Student: How does this 90-residue minibinder sit on its target, methyltransferase-like protein 5?

Target: MKKLKLKELESCLQQVDTFESPKLLLEQYPTRPHIAACMLYTIHNTFDDIENKTIADLGCGCGMLSIGSAMLGAGFCVGFDIDAEALEIFNSNLEDFELTNVDFIQCDVCSLSDSMSETFDTVIMNPPFGTKHNKGMDMIFLKRALQMAKTAVYSLHKTSTRQVKLQYDLPASYKFHKKKSVDIEVDFIRFLPKNS

Starting design: GLSEEEIMRKLKESAEEAKKIDDEVIMKRLYPYIKRLEIYAGALEAGLTISLKRAEKRAKRAERVLKELRRRAERGEIKTFEDVDEVLSM

In silico complex, binder last:
């Protein structure tokens, strides 16, 4: 596997197709290529949590984080998302990139059981922010991610979320691509499962 | 086509057979592939929504790929991770 530089990773991620009409009730905010690249590059180079690892991408949408993980040499990545239309785009992206070590499962992450406990080395996510119709969803995603991961969970959270405590401090405040006129600030956070 | 139960059984059996391969190079590279099979089987067991057509394709491919991997290993043709990847991409 060739080692990608940050700019090369970002350039490849620019080619990932995303929603034309994001579903606001699902808080579908596609992870921008720059943010995804910076996040994944840090996971890969600082923590060695991607190469030849089994990775879950919770709330994967169209596959930005999953595809970037594969490009950095993940052994296998599985995306989880409730939205079948998002997963159709994800599938189209996998075909375009000719990726065979990435798959996805349609499911409600909030309804996952213990069957996936400690199945993945690393869990990554850009979950719903838990506003309005999705109150508490980001924390439910985090709880499920911590159950599923053996080594670490990496997440983007809305900066105003005060309930989350870092065991490692990876603070990077990123502005997401806006829904029209609003920037949303997020923190990039690394969490350790209880028995990591 | 195969039933959901037959697909799940094939995935689980392939994963268990893969774990029996006694070759350090192969096992280091094959481990994520084994987890892949286990994850698909687990998803079927948990009743998660996956494509049965895709799962059946994965199960049949796993049998073929692991058979070829064993054949090449017995002939001394597996020396590097790339050699394993070539078979896994078939």
């Amino acid at each position: 596997m060739k080692k990608l530089k940050l700019k090369e990773l970002e350039s490849c991620l620019q080619q990932v197709d995303t929603f034309e009409s994001p579903k606001l009730l699902l808080e579908q905010y596609p992870t921008r290529p720059h943010i995804a690249a910076c996040m994944l590059y840090t996971i890969h180079n600082t923590f060695d949590d991607i190469e030849n690892k089994t990775i879950a991408d919770l709330g994967c949408g169209c596959g930005m984080l999953s595809i970037g993980s594969a490009m950095l040499g993940a052994g296998f990545c599985v995306g989880f998302d409730i939205d079948a239309e998002a997963l159709e785009i994800f599938n189209s992206n996998l075909e375009d990139f000719e990726l065979t070590n990435v798959d996805f499962i349609q499911c409600d992450v909030c309804s996952l059981s213990d069957s996936m406990s400690e199945t993945f080395d690393t869990v990554i996510m850009n979950p719903p922010f838990g506003t309005k119709h999705n109150k508490g969803m980001d924390m439910i995603f985090l709880k499920r991610a911590l159950q599923m991961a053996k080594t670490a969970v990496y997440s983007l959270h809305k900066t105003s979320t005060r309930q989350v405590k870092l065991q490692y401090d990876l603070p990077a405040s990123y502005k997401f691509h806006k829904k029209k006129s609003v920037d949303i600030e997020v923190d990039f956070i690394r969490f350790l499962p209880k028995n990591s | 086509g195969l039933s959901e139960e037959e697909i799940m059984r094939k995935l689980k059996e392939s994963a268990e057979e893969a774990k029996k391969i006694d070759d350090e190079v192969i096992m280091k590279r094959l481990y994520p592939y084994i987890k892949r099979l286990e994850i698909y089987a687990g998803a079927l067991e948990a009743g998660l929504t996956i494509s049965l057509k895709r799962a059946e394709k994965r199960a049949k491919r796993a049998e073929r790929v692991l058979k070829e991997l064993r054949r090449r290993a017995e002939r001394g043709e597996i020396k590097t991770f790339e050699d394993v990847d070539e078979v896994l991409s078939m």

Tutor: Its second helix lies across the target's strands, with Pro32 against target Asn52 and Gly75, Lys35 against target Thr54, and Arg36 and Ile39 against target Phe76. In the following binder loop, Leu48 and Ile50 rest on target Ile105, while Thr49 forms a backbone hydrogen bond with target Gln106. From the third helix, Arg54 and Arg58 make salt bridges to target Asp103. All these structures are computed, and every binding outcome is a prediction from them, not a measurement.

Student: What happens in the first trial, with the binder swap Ile39Val?

Tutor: It is a predicted gain and becomes the incumbent. Valine keeps contact with target Phe76 and Phe120 but gives up Thr119. One carbon shorter and still hydrophobic, it may fit more comfortably against the aromatic rings.

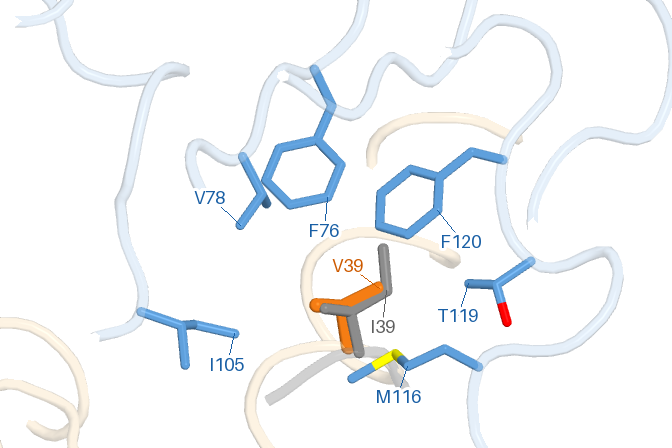
Ile39Val near target Phe76, Thr119 and Phe120, with the old side chain gray, the new one orange and target residues blue. These views use one predicted model apiece and draw its polar contacts as dashes; the text goes by what most predictions agree on, which may be fewer bonds.

Student: Building on that, what about Arg29Glu+Arg36Lys?

Tutor: Predicted binding is greatly reduced. In the incumbent, Arg29 touches target Asn52, while Arg36 lies on target Phe76, hydrogen-bonds to the Thr100 backbone and pairs with Asp103. The variant cannot be placed reliably, and neither swap can be singled out.

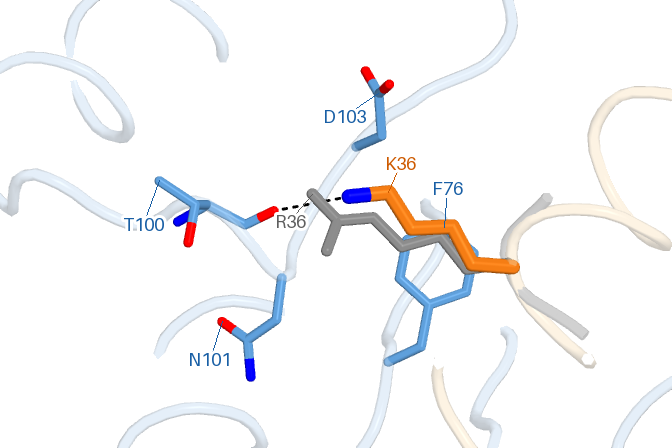
Arg36Lys near target Phe76, Thr100 and Asp103.

Student: And Arg29His+Arg36Trp?

Tutor: That ranks lower. His29 only grazes target Asn52. Trp36 still covers target Phe76 but loses the links to Thr100 and Asp103. Binder Val39 also trades target Phe76 for Met116. The contacts gained elsewhere apparently do not compensate.

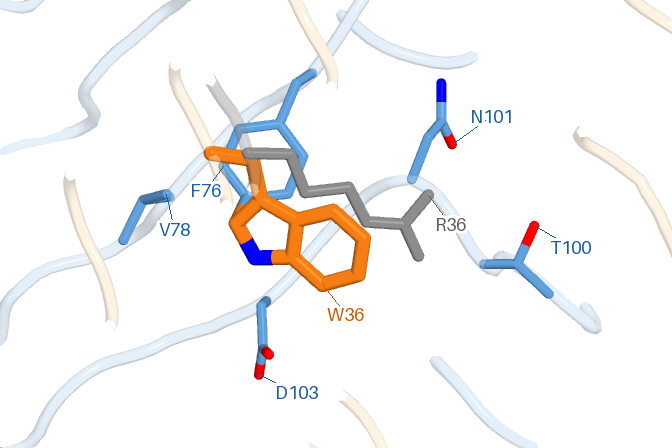
Arg36Trp beside target Phe76, Thr100 and Asp103.

Student: How does Arg54Tyr fare?

Tutor: It is a large predicted loss. Arg54 hydrogen-bonds to the backbone of target Val102 and forms a salt bridge with Asp103. Tyrosine instead leans on target Asn91 and Phe104, and contacts along the binder's second helix rearrange. This suggests that a neutral ring cannot replace the charged anchor.

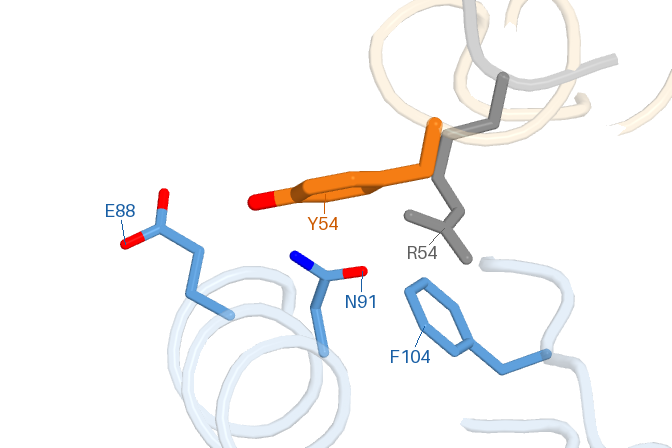
Arg54Tyr near target Glu88, Asn91 and Phe104, with the old binder laid onto the new pose.

Student: What about Arg36Trp+Arg54Lys?

Tutor: The pair is predicted to be harmful. Trp36 touches target Phe76 and Asn101 without arginine's polar bonds, and Lys54 merely brushes target Asn91, Asp103 and Phe104. Lysine keeps the charge but may lack the reach and bonding geometry, though its effect is not isolated here.

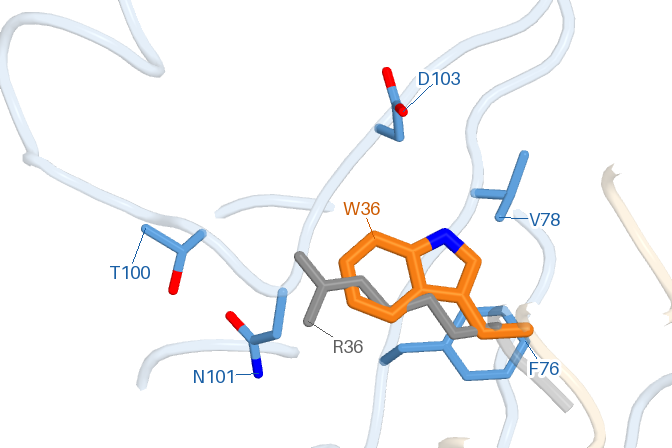
Arg36Trp with target Phe76, Asn101 and Asp103.

Student: And Val39Arg+Leu48Met?

Tutor: It ranks far lower. Val39 sits on target Phe76 and Phe120, and Leu48 on target Ile105, but the variant has no dependable placement to compare. A long, charged residue plausibly suits that aromatic patch poorly, although methionine may contribute.

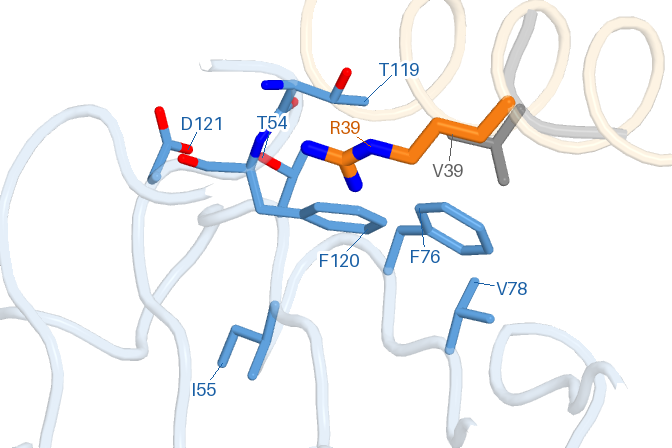
Val39Arg near target Phe76 and Phe120, with the variant laid onto the earlier design's pose.

Student: What does Arg29Gln+Pro32Met do?

Tutor: It is predicted to bind much worse. Both original residues touch target Asn52, and Pro32 also meets target Gly75. Compact proline may allow a close approach to these loops, but the variant's position is too uncertain to confirm that.

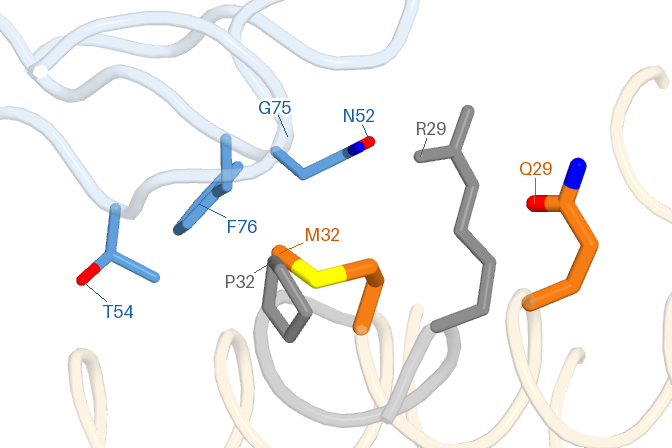
Arg29Gln+Pro32Met near target Asn52, Thr54 and Gly75.

Student: How about Arg29Lys+Ala43Leu?

Tutor: Predicted binding is reduced. Lys29 loses steady contact with target Asn52. Where Ala43 hardly reaches target Ile105, leucine meets target Val78, Phe80 and Met116. The binder shifts, losing hydrogen bonds from its Lys28 and Tyr31 to target Asn52 and Lys150. The added packing may come at the cost of the original seating.

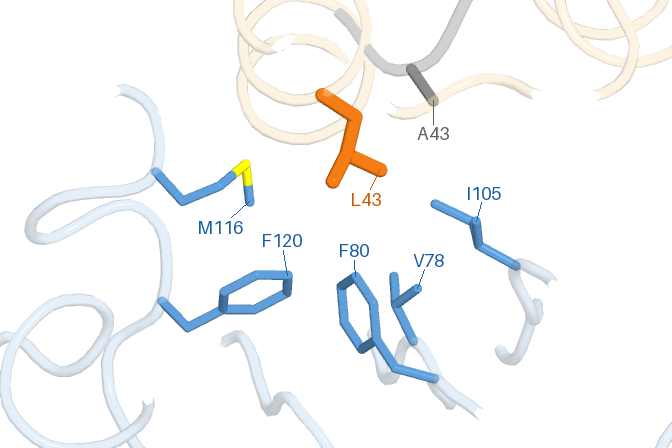
Ala43Leu among target Val78, Phe80, Ile105 and Met116.

Student: What about Arg29Ala alone?

Tutor: That is a predicted loss. Alanine does not hold contact with target Asn52, and binder Lys28 loses its backbone hydrogen bond to the same residue. Binder Lys35 also ends up near the like charge of target Lys150. Arg29 seems to help seat this end of the helix.

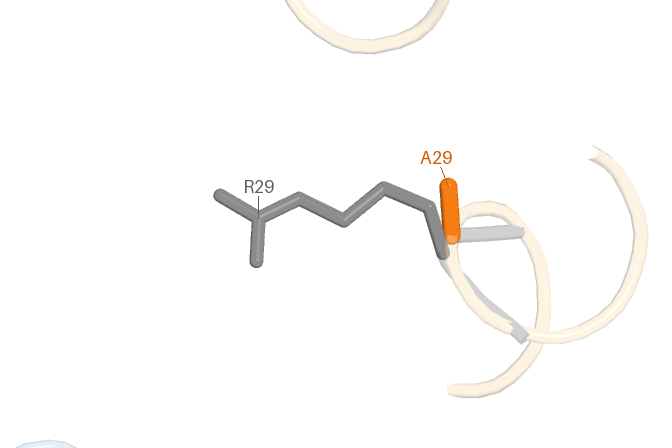
Arg29Ala, with the old binder laid onto the new pose and no target residue close enough to draw.

Student: And Ala43Trp+Thr49Leu?

Tutor: Together they are predicted to be very harmful. Ala43 sits just within reach of target Ile105, while Thr49 touches target Gln106 and pairs with its backbone. No trustworthy arrangement emerges for the variant. Tryptophan may crowd the interface, but the loop swap could matter too.

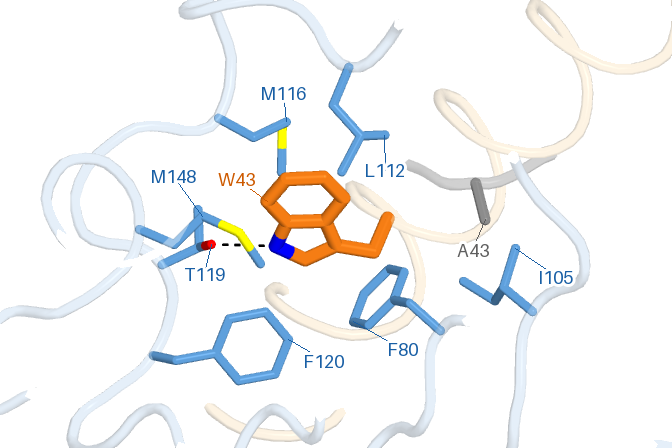
Ala43Trp near target Phe80, Ile105 and Met116.

Student: What comes of Leu48Ser+Arg58Ile?

Tutor: It is predicted to bind worse. Leucine's packing against target Ile105 dwindles to a light touch with small, polar serine, and Ile58 cannot keep arginine's salt bridge to target Asp103. Either loss could account for the result.

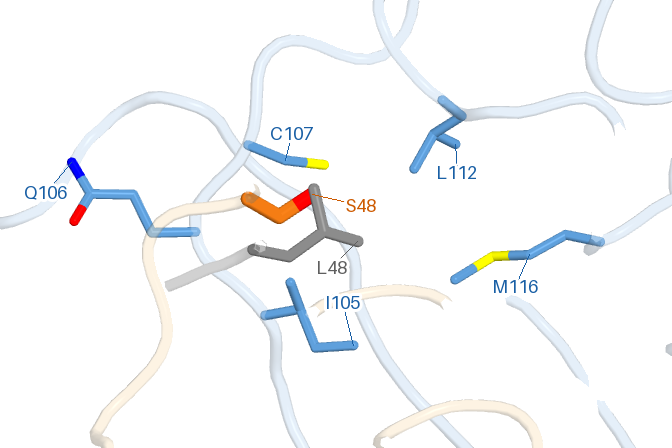
Leu48Ser beside target Ile105, Gln106 and Leu112.

Student: How does Lys35Met compare?

Tutor: It ranks lower than the incumbent. Both side chains rest on target Thr54, so the contacts do not explain the difference.

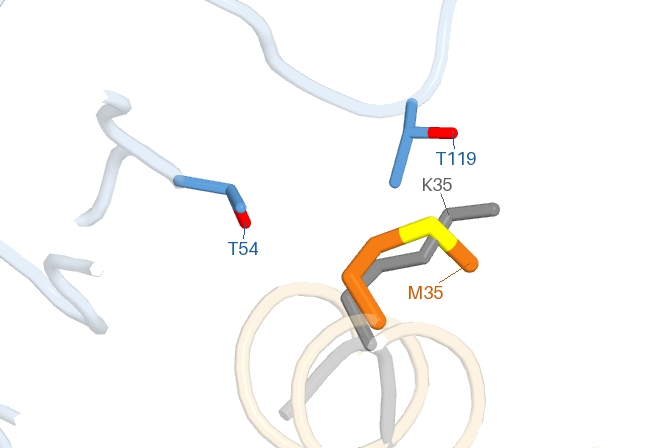
Lys35Met beside target Thr54 and Thr119.

Student: And Arg36Gln+Phe81Lys?

Tutor: Predicted binding is essentially unchanged, so the incumbent still carries only Ile39Val. Gln36 keeps contact with target Phe76 without arginine's bonds to Thr100 and Asp103, and binder position 81 has no lasting target contact either way. Binder Tyr31 gains a hydrogen bond to target Asp121, while Lys28 loses its bond to target Asn52. Arginine at 36 looks replaceable.

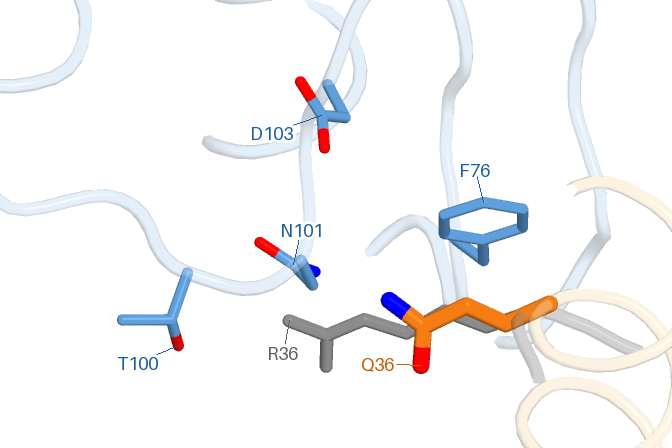
Arg36Gln near target Phe76, Thr100 and Asp103.

Student: How does Lys28Ile+Val39Glu fare?

Tutor: It is a large predicted loss. Lys28 makes a backbone hydrogen bond to target Asn52, and Val39 lies against target Phe76 and Phe120. The variant's placement is unreliable, but burying a carboxylate against those rings would probably be costly.

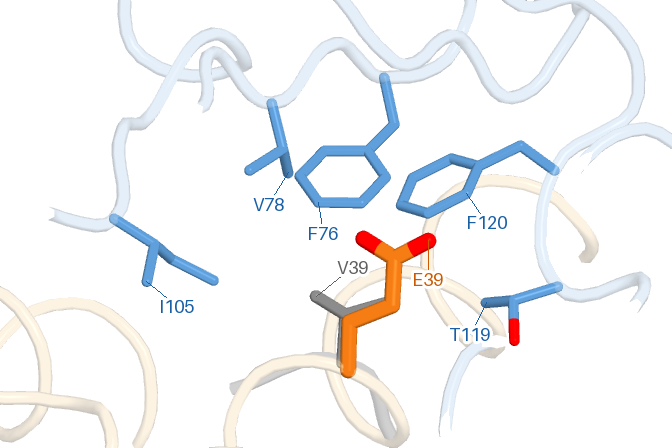
Val39Glu near target Phe76 and Phe120, with the variant laid onto the earlier design's pose.

Student: And Arg29Tyr+Val39Met?

Tutor: It ranks far lower. The swaps replace Arg29 at target Asn52 and Val39 at the aromatic patch, and no convincing complex results. Methionine may be too long, though losing Arg29 could also be responsible.

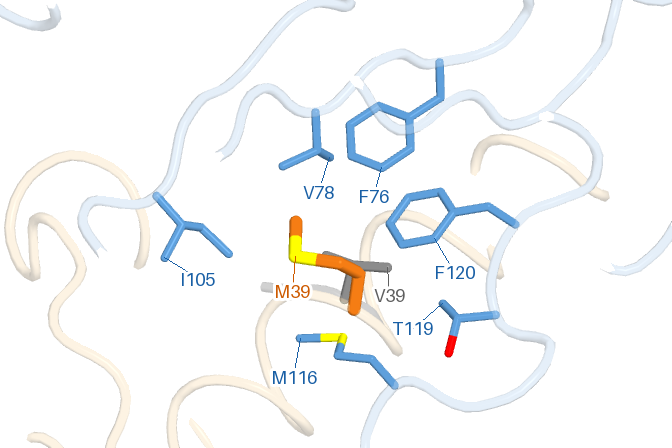
Val39Met among target Phe76, Met116 and Phe120.

Student: What about Lys35Ile+Arg36Gln?

Tutor: This is a large predicted gain, and both swaps join Val39 in the new incumbent. Ile35 rests on target Thr54, as lysine does. Gln36 loses the salt bridge to target Asp103 but keeps Phe76 and the Thr100 backbone bond, while binder Arg54 adds packing against target Asp103. The level result for Arg36Gln+Phe81Lys hints that isoleucine matters, perhaps because its branched shape fits where flexible lysine and methionine do less well. Neither swap is tested alone, however.

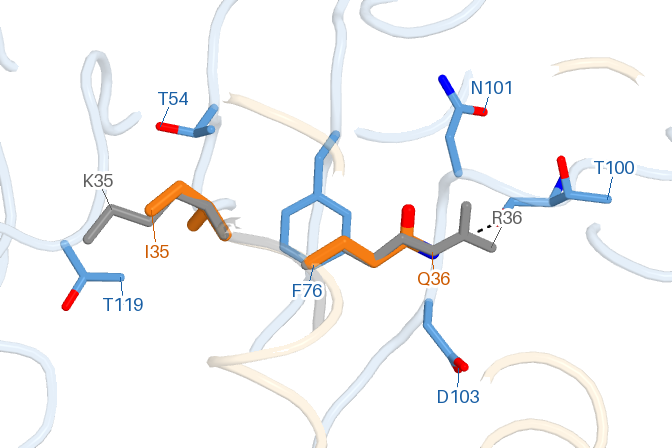
Lys35Ile+Arg36Gln near target Thr54, Phe76, Thr100 and Asp103.

Student: What does Lys28Glu+Tyr40Leu do from there?

Tutor: Predicted binding is improved, and both swaps are kept. Glu28 retains the backbone bond to target Asn52. Leu40 still touches target Asp103 but lacks tyrosine's hydrogen bond, and binder Gln36 now supplies one. Binder Arg29 gains a salt bridge to target Glu51 and Ala43 settles on target Ile105, while Arg54 loses its bond to target Asn91 and its packing on Asp103. The benefit may lie in this rearrangement, with neither swap isolated.

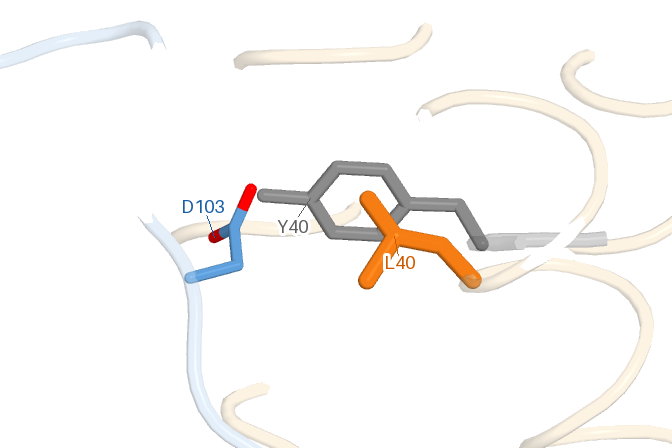
Tyr40Leu beside target Asp103.

Student: Which design ranks highest overall?

Tutor: The one carrying Lys28Glu+Lys35Ile+Arg36Gln+Ile39Val+Tyr40Leu. It is predicted to bind far better than the start, with a confidently modelled interface.

Final design: GLSEEEIMRKLKESAEEAKKIDDEVIMERLYPYIIQLEVLAGALEAGLTISLKRAEKRAKRAERVLKELRRRAERGEIKTFEDVDEVLSM

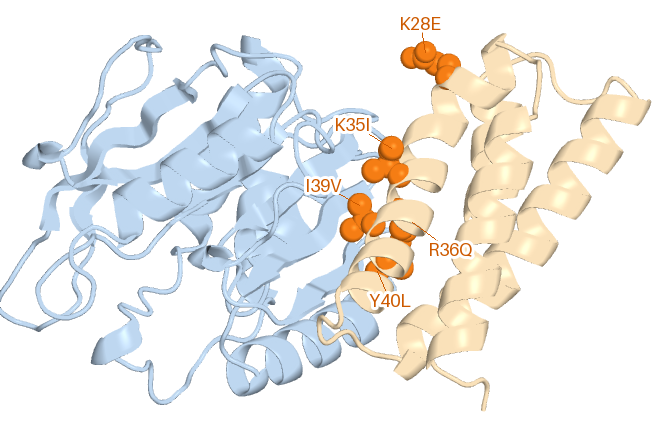
The final complex, with the target pale blue, the binder pale orange and side chains that differ from the start as orange spheres.

Student: What does this target want from a binder?

Tutor: The predictions favor branched hydrophobic residues, Ile35 and Val39, over target Thr54, Phe76 and Phe120, with Gln36 and Leu40 beside target Asp103. They favor arginines on either side: Arg29 at target Glu51 and Asn52, and Arg54 at target Val102 and Asp103. On evidence from paired swaps, they also favor keeping Pro32 and Ala43 small, retaining Arg58, and preserving the Leu48 and Thr49 loop against target Ile105 and Gln106. They disfavor replacing Arg29 or Arg54, and variants with charged or long residues at 39, tryptophan at 36 or bulky residues at 43.